# Substitutions in a nanobody modelled against an Actinomycetota peroxiredoxin

The starting design is a 117-residue nanobody (VHH) modelled against a patch of helices and loops on its target, a peroxiredoxin from Actinomycetota. All structures and substitution effects described here are inferred by computation, not measured.

Target sequence: MSKAAISLTTGLEDAEKVTVAFLVAVGAAEAGRETLMFLTKEAVRLAVEGFPRAVACDGCPPLSDLMDRYAAAGGRYIACGVCVKAKAIDAATLLPNAEVAGTVQLWEWIGDEGATTFSF

Starting nanobody sequence: EVQLVESGGGLVQPGRSLTLSCAASGFTVRNNFMGWYRQAPGKQRELVAAIVRSNIYYADSVKGRFTISRDNAKNSIYLQMNSLRPEDTALYYCAAHPRDYSSELYWGQGTQVTVSS

Backbone model:
Amino acid sequence: MSKAAISLTTGLEDAEKVTVAFLVAVGAAEAGRETLMFLTKEAVRLAVEGFPRAVACDGCPPLSDLMDRYAAAGGRYIACGVCVKAKAIDAATLLPNAEVAGTVQLWEWIGDEGATTFSF
Amino acid sequence: EVQLVESGGGLVQPGRSLTLSCAASGFTVRNNFMGWYRQAPGKQRELVAAIVRSNIYYADSVKGRFTISRDNAKNSIYLQMNSLRPEDTALYYCAAHPRDYSSELYWGQGTQVTVSS
Repeated sequence: MSKAAISLTTGLEDAEKVTVAFLVAVGAAEAGRETLMFLTKEAVRLAVEGFPRAVACDGCPPLSDLMDRYAAAGGRYIACGVCVKAKAIDAATLLPNAEVAGTVQLWEWIGDEGATTFSF
Repeated sequence: EVQLVESGGGLVQPGRSLTLSCAASGFTVRNNFMGWYRQAPGKQRELVAAIVRSNIYYADSVKGRFTISRDNAKNSIYLQMNSLRPEDTALYYCAAHPRDYSSELYWGQGTQVTVSS
């Protein structure tokens, strides 16, 4: 089963978009795909312990529940290092399944077999 | 018992400043998620600013005008609101996610900010 890579650039400013991105990511991971979320711009804050709890919208499943399912299914994050530095994010506060890295590590993860990709 | 008490709201003219305070009890603010939300009549509640440990977030509509801060000794957070606009008129809520007590957000009662000529 092919890998899945989800690019997400939006964070706390758009709860619905974030929720949809995580629904897609959870769906991929729970189906048994190796799954990576590549977080850039404001989305890197979603990899900070605590910040995802600010994401709420009417009719949305709680983001914390989706993130728990994602982690339990082996889902991972790359938080873009340039963005983490630009936003002065303390790397020690990142989630256990998050790594600070860049596009080199993203392409190494994708590898030769490729991945199905979604962008949000 | 977790409690959040907001204060500092009021009626101000456009371009002026206000400082909101949120006093927390039942948990410490030091390492917990704390945020300021606002809700204007007929609109959805929106996140304005948040702090967790050393990380800070601002909504685009308030960047450069609002500053969130934390005072661990007073167990409080603040929102300094400069260059206020009529569009900032809303009921402002303090919110917290105390890691030690629950997985849900706790809310204060809110403090009204009205910006009008």

Numbering runs sequentially along each chain and follows no antibody scheme.

CDR2 supplies much of the initial interface. Its Val52, Asn55 and Tyr57 gather around target Phe51, together with Phe33 of CDR1, which also touches target Ala54. Binder Tyr57 extends to target Leu12 and Arg45, and the backbone of binder Ile56 hydrogen-bonds to that arginine. Binder Arg53, Ser54 and Asn55 meet the target at Asp90 and Thr93.

From the framework, Tyr37 hydrogen-bonds to the backbone of target Ala54, Leu47 rests on target Leu12, and Lys63 forms a salt bridge with target Glu42. His97 of CDR3 engages the target's own Arg53. Each mutant is compared with the template, the best design up to that point.

## Y57F

The CDR2 mutant Y57F scores below the starting design. Binder Tyr57 lies against target Leu12, Arg45 and Phe51, whereas the phenylalanine mutant cannot be placed reliably on the target. Only a hydroxyl is removed, and no hydrogen bond is assigned to it, so the contacts do not explain the loss.

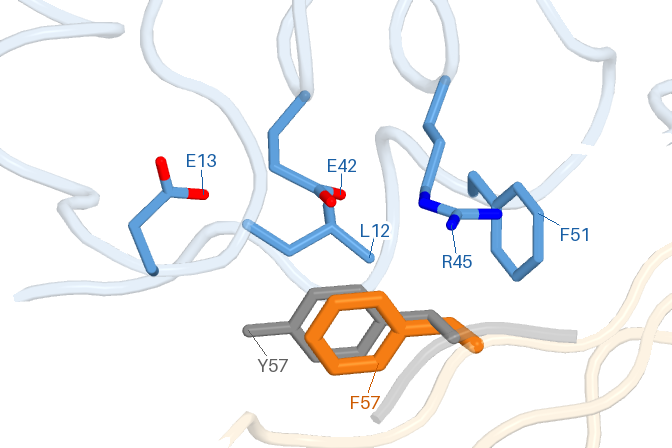
Y57F beside target Leu12, Arg45 and Phe51, with the old side chain in gray, the new one in orange and target residues in blue. Dashes in these pictures mark polar contacts in a single prediction; the text goes by what most predictions agree on, which may be fewer bonds.

## R99N

R99N, in CDR3, leaves predicted binding about the same and is not kept. Binder Arg99 only grazes target Glu49, and asparagine makes no steady contact, suggesting that the arginine contributes little in this template.

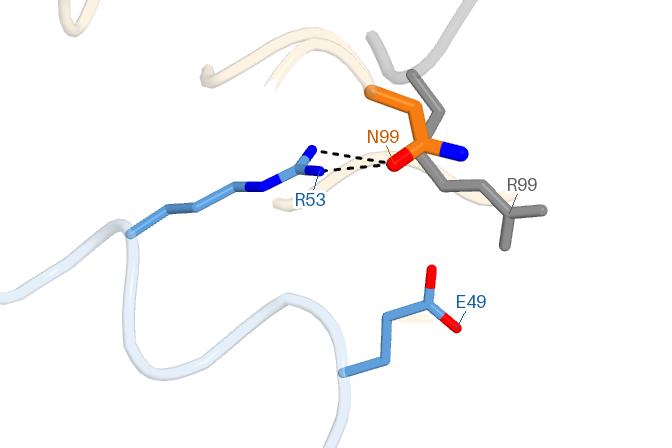
R99N with target Glu49 and Arg53.

## N55F

The predicted effect of N55F is neutral, so the template stands. Binder Asn55 sits against target Val48 and Phe51 and hydrogen-bonds to target Thr93 and the Asp90 backbone. Phenylalanine keeps the packing but forms neither bond. Binder Ser54 and Ile56 also lose their hydrogen bonds, and target Phe51 trades contact with binder Phe33 for Leu47. Nonpolar packing by the large ring may offset the polar losses.

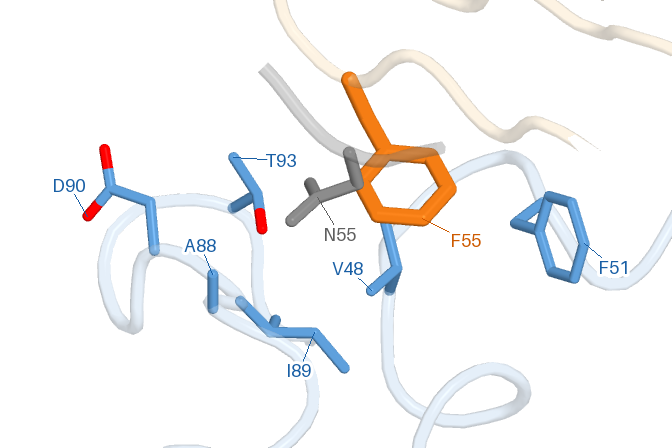
N55F among target Val48, Phe51, Asp90 and Thr93.

## N55V

N55V is a poorer predicted binder than the template. The packing and hydrogen bonds of binder Asn55 give way to an uncertain binding mode. Valine has no side-chain hydrogen-bonding group and may be too small to compensate as phenylalanine seems to.

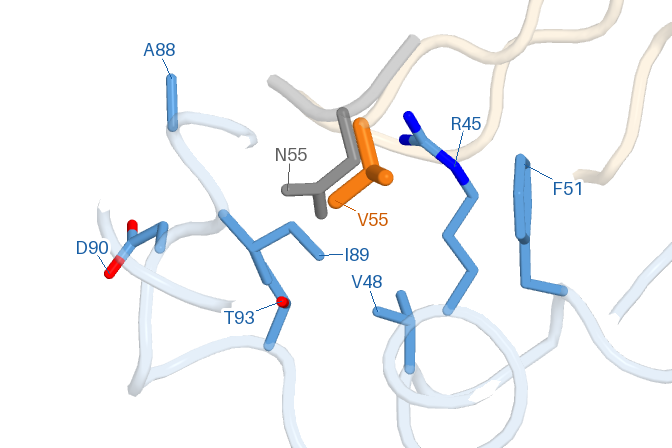
N55V with target Arg45, Val48, Phe51, Asp90 and Thr93.

## L105I

In CDR3, L105I scores level with the template and is not adopted. Binder Leu105 brushes target Arg53, while its isomer has no persistent target contact. That marginal touch appears dispensable.

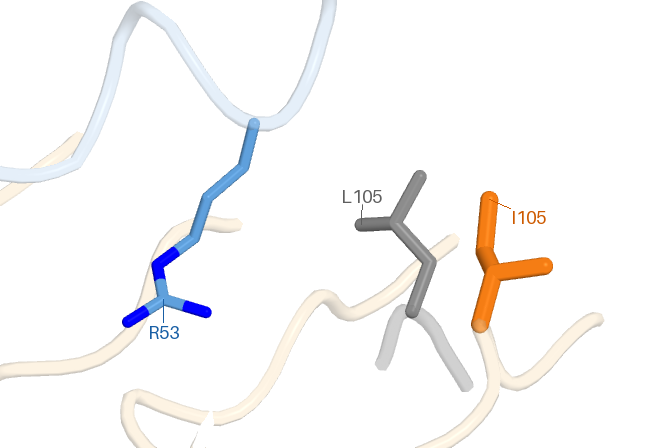
L105I next to target Arg53.

## S54K

S54K underperforms in silico. Ser54 of CDR2 hydrogen-bonds to target Asp90, and with lysine no dependable pose emerges. Although lysine could in principle pair with aspartate, its long side chain may not fit where the short serine does.

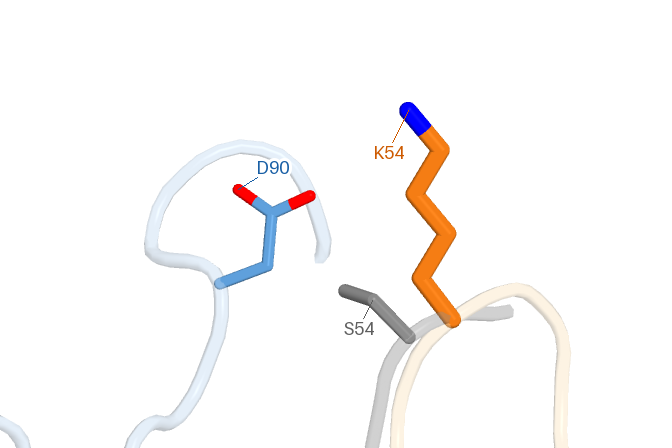
S54K next to target Asp90.

## N55H

With N55H, the nanobody is predicted to bind worse. Binder Asn55 links target Asp90 and Thr93, but the histidine mutant has no well-defined placement. The imidazole may match neither the hydrogen-bond geometry of asparagine nor the hydrophobicity of phenylalanine.

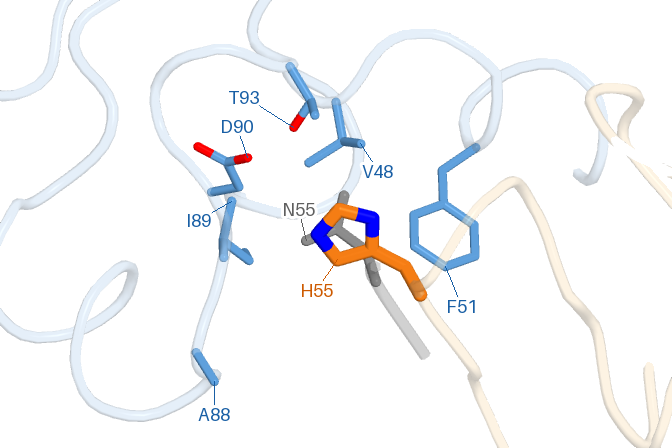
N55H among target Val48, Phe51, Asp90 and Thr93.

## F33K

The predicted effect of F33K, in CDR1, is negative. Binder Phe33 rests on target Phe51 and Ala54, and the complex becomes uncertain once lysine replaces it. A likely cause is the cost of pressing a charge against these nonpolar side chains.

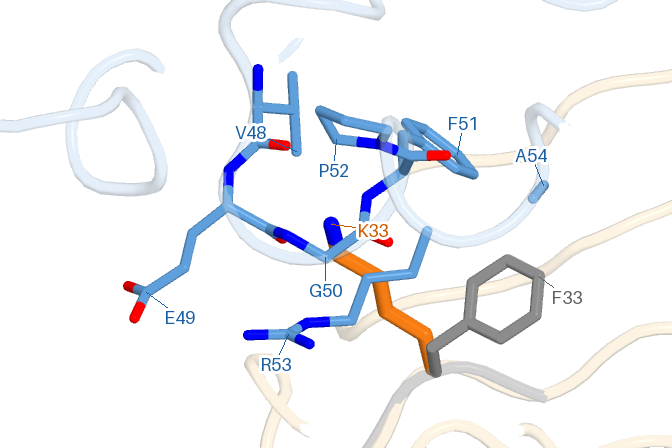
F33K, laid onto the earlier design's pose, with target Phe51, Arg53 and Ala54.

## L105W

L105W makes no appreciable difference in silico, and the starting design remains the template. Where binder Leu105 only skims target Arg53, tryptophan packs against both that residue and target Ala54. Added contact alone does not guarantee a better prediction.

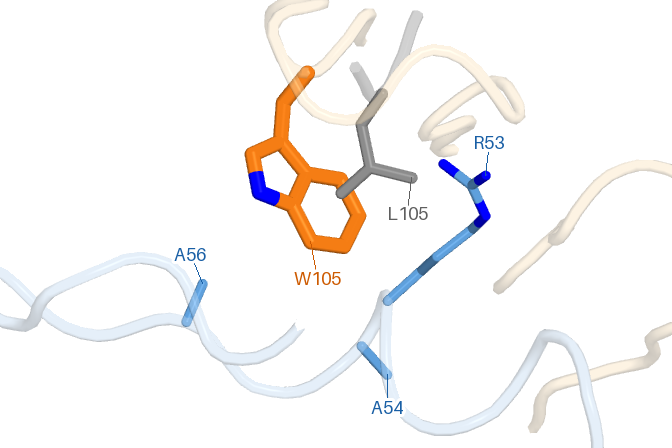
L105W with target Arg53, Ala54 and Ala56.

## F33I

F33I outperforms the starting design in silico and becomes the template. Isoleucine preserves the contacts of binder Phe33 with target Phe51 and Ala54 and adds target Arg53. A compact aliphatic side chain may settle into this stretch more easily than a flat ring while keeping it shielded from water.

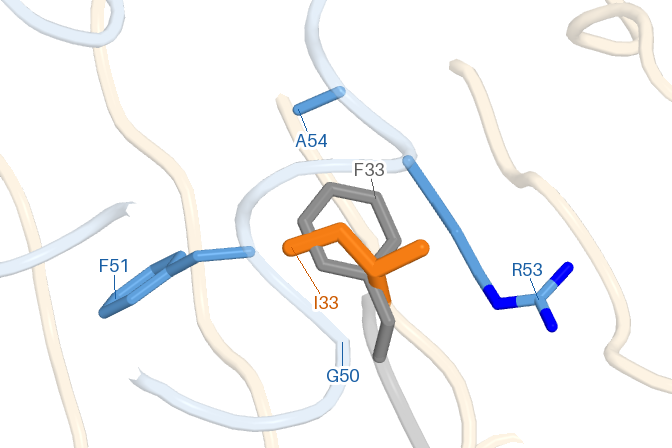
F33I against target Gly50, Phe51, Arg53 and Ala54.

## R30G

R30G scores about the same as the F33I template and is not carried forward. Neither arginine nor glycine at this CDR1 position holds a target contact. The hydrogen bond from binder Ser54 to target Asp90 disappears without evident cost.

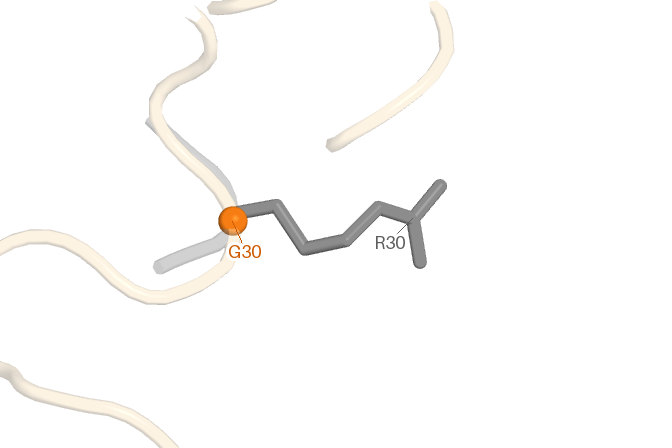
R30G, with no target residue near enough to be drawn.

## I33S

I33S is predicted to bind far worse than the template. Binder Ile33 covers target Phe51, Arg53 and Ala54, whereas the serine mutant finds no reliable position. Small and polar, serine probably leaves this surface poorly packed.

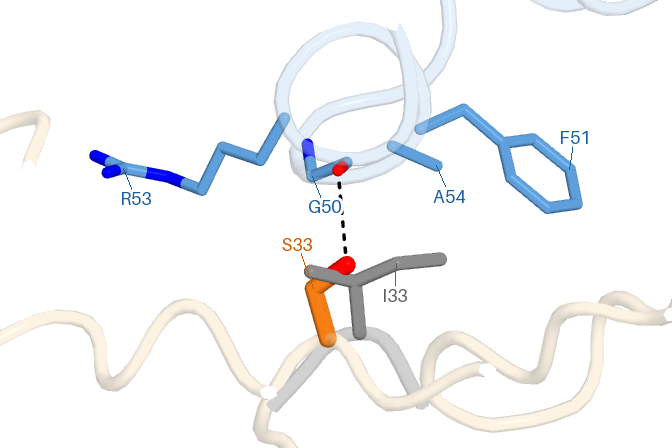
I33S against target Gly50, Phe51, Arg53 and Ala54.

## L105A

L105A scores far below the template. Binder Leu105 here makes only glancing contact with target Arg53, Ala54 and Ala56, yet alanine leaves the pose unresolved. Such light contacts do not account for so large a loss. Since isoleucine and tryptophan are tolerated in the starting design, bulk at this position may support the shape of CDR3.

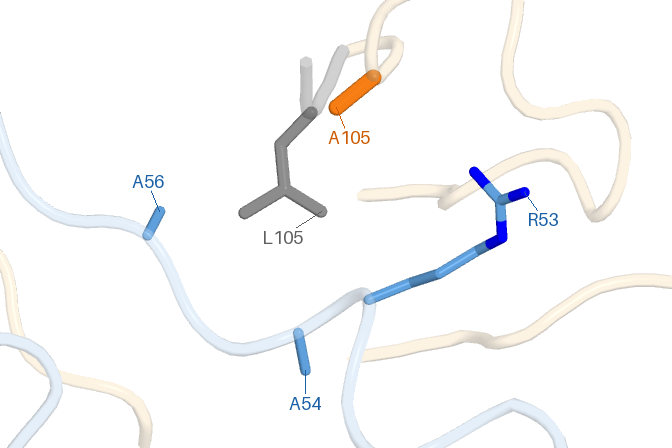
L105A with target Arg53, Ala54 and Ala56.

## H97D

The predicted effect of H97D is positive, making F33I/H97D the template. Binder His97 leans on target Arg53 and hydrogen-bonds to its backbone. Aspartate retains the packing and forms a salt bridge with the arginine side chain. The complementary charge plausibly explains the gain, which comes despite loss of the bond between binder Ser54 and target Asp90.

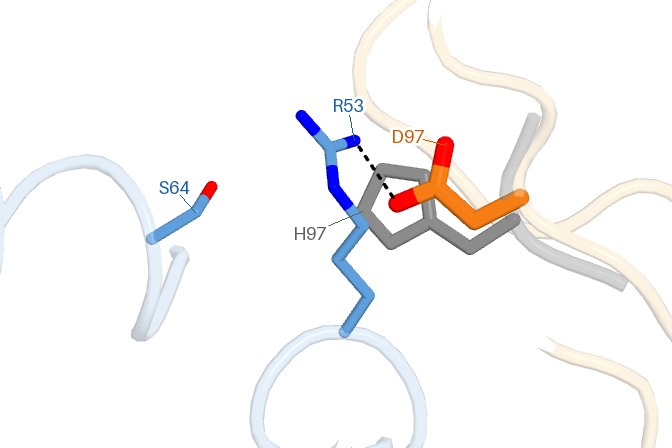
H97D with target Arg53 and Ser64.

## I33L

I33L yields a better predicted binder, and leucine is carried forward alongside Asp97. Binder Ile33 touches target Gly50, Phe51, Arg53 and Ala54, and leucine keeps all but Gly50. The backbone of binder Ser103 also gains a hydrogen bond to target Arg53. As the two side chains are isomers, the benefit probably lies in shape, perhaps by letting the arginine sit better against CDR3.

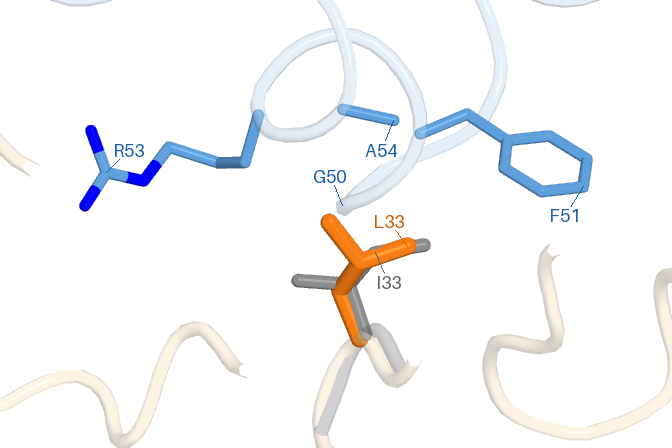
I33L against target Gly50, Phe51, Arg53 and Ala54.

## Y57A

Y57A underperforms the template in silico. Binder Tyr57 now spans target Leu12, Glu42, Arg45 and Phe51, of which alanine reaches only the last two. Binder Asp60 also comes close to the like-charged target Glu42. Reduced packing and this repulsion may together outweigh a new contact between binder Trp107 and target Ala56.

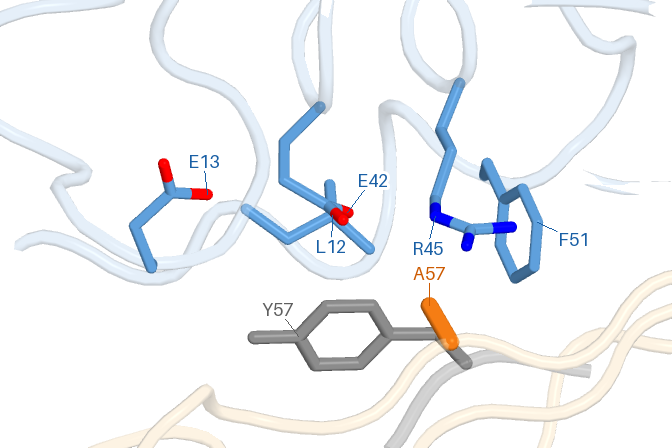
Y57A beside target Leu12, Glu42, Arg45 and Phe51.

## R53H

R53H, in the binder's CDR2, scores above the template and is retained. Like the arginine it replaces, histidine lies against target Thr93, but it also hydrogen-bonds to target Glu49. Neighbouring binder Val52 gains contact with target Gly50. The shorter side chain seems to allow a closer fit to this target loop.

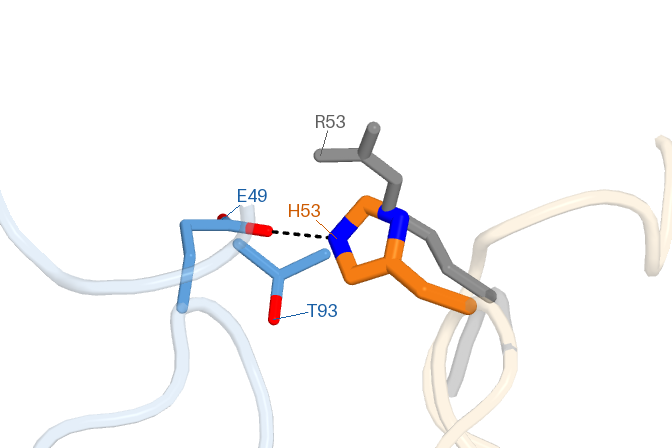
Binder R53H with target Glu49 and Thr93.

## D97H

The reversion D97H is predicted to bind worse, so aspartate stays. Histidine still packs against target Arg53 but offers a hydrogen bond in place of the salt bridge. That arginine also loses its bonds to the backbones of binder Ser103 and Glu104 and its contact with binder Leu105. The aspartate may therefore hold it where the rest of CDR3 can engage it.

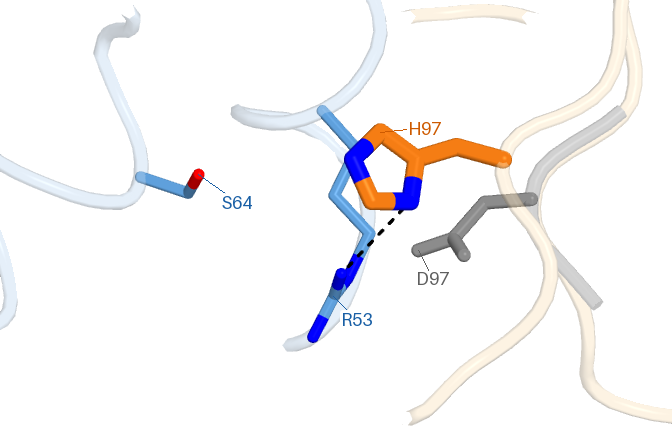
D97H with target Arg53 and Ser64.

## L33D

L33D is a far poorer predicted binder and is set aside. Binder Leu33 fits against target Phe51, Arg53 and Ala54, while aspartate gives no trustworthy arrangement of the complex. Even with an arginine nearby, burying a carboxylate on this largely nonpolar surface is probably too costly.

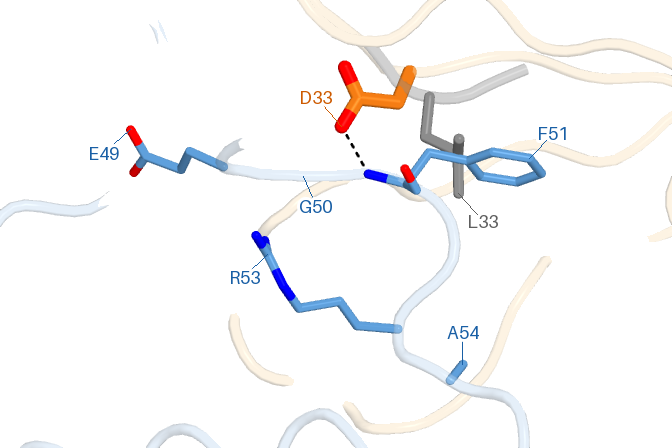
L33D with target Glu49, Phe51, Arg53 and Ala54.

## F33L/R53H/H97D

The highest-ranked design in the series is F33L/R53H/H97D, which is predicted to bind far better than the starting design.

Final nanobody sequence: EVQLVESGGGLVQPGRSLTLSCAASGFTVRNNLMGWYRQAPGKQRELVAAIVHSNIYYADSVKGRFTISRDNAKNSIYLQMNSLRPEDTALYYCAADPRDYSSELYWGQGTQVTVSS

Its interface is modelled with confidence. Binder Leu33, Val52, Asn55 and Tyr57 surround target Phe51. Target Arg53 is held by a salt bridge to binder Asp97, by hydrogen bonds to the CDR3 backbone at Ser102, Ser103 and Glu104, and by packing with binder Leu33 and Leu105. Target Glu49 forms a hydrogen bond with binder His53 and a salt bridge with binder Arg99. Binder Tyr37, Leu47 and Ile56 keep their original contacts.

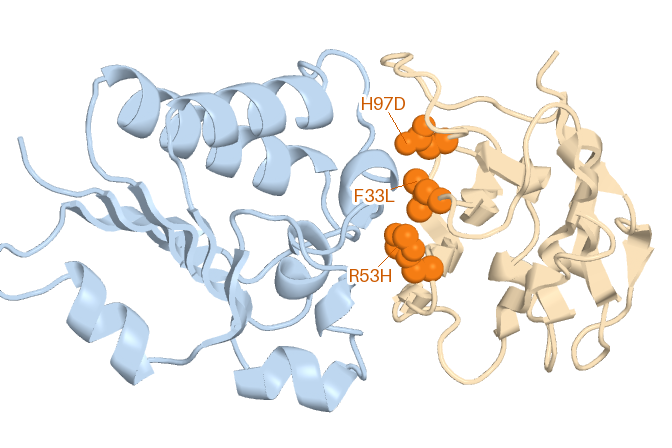
The final complex, with the target in pale blue, the binder in pale orange and side chains that differ from the start as orange spheres.

## What this target asks of a binder

The predictions favor an interface built around target Phe51 and Arg53. Binder position 33 touches both and does best with a medium-sized hydrophobic side chain, leucine ranking above isoleucine and isoleucine above phenylalanine. At binder position 97, aspartate pairs with target Arg53 and scores above histidine in two backgrounds. The placement of that charge matters, since aspartate at position 33, beside the same arginine, is strongly disfavored.

In CDR2, the predictions favor histidine at 53, within reach of target Glu49, and a complete tyrosine at 57. Position 55 accepts either hydrogen-bonding asparagine or nonpolar phenylalanine. In CDR3, position 105 appears to need a bulky hydrophobic residue despite its modest target contact.

The binder residues to avoid, by the same predictions, are lysine, aspartate or serine at 33, lysine at 54, valine or histidine at 55, phenylalanine or alanine at 57, and alanine at 105.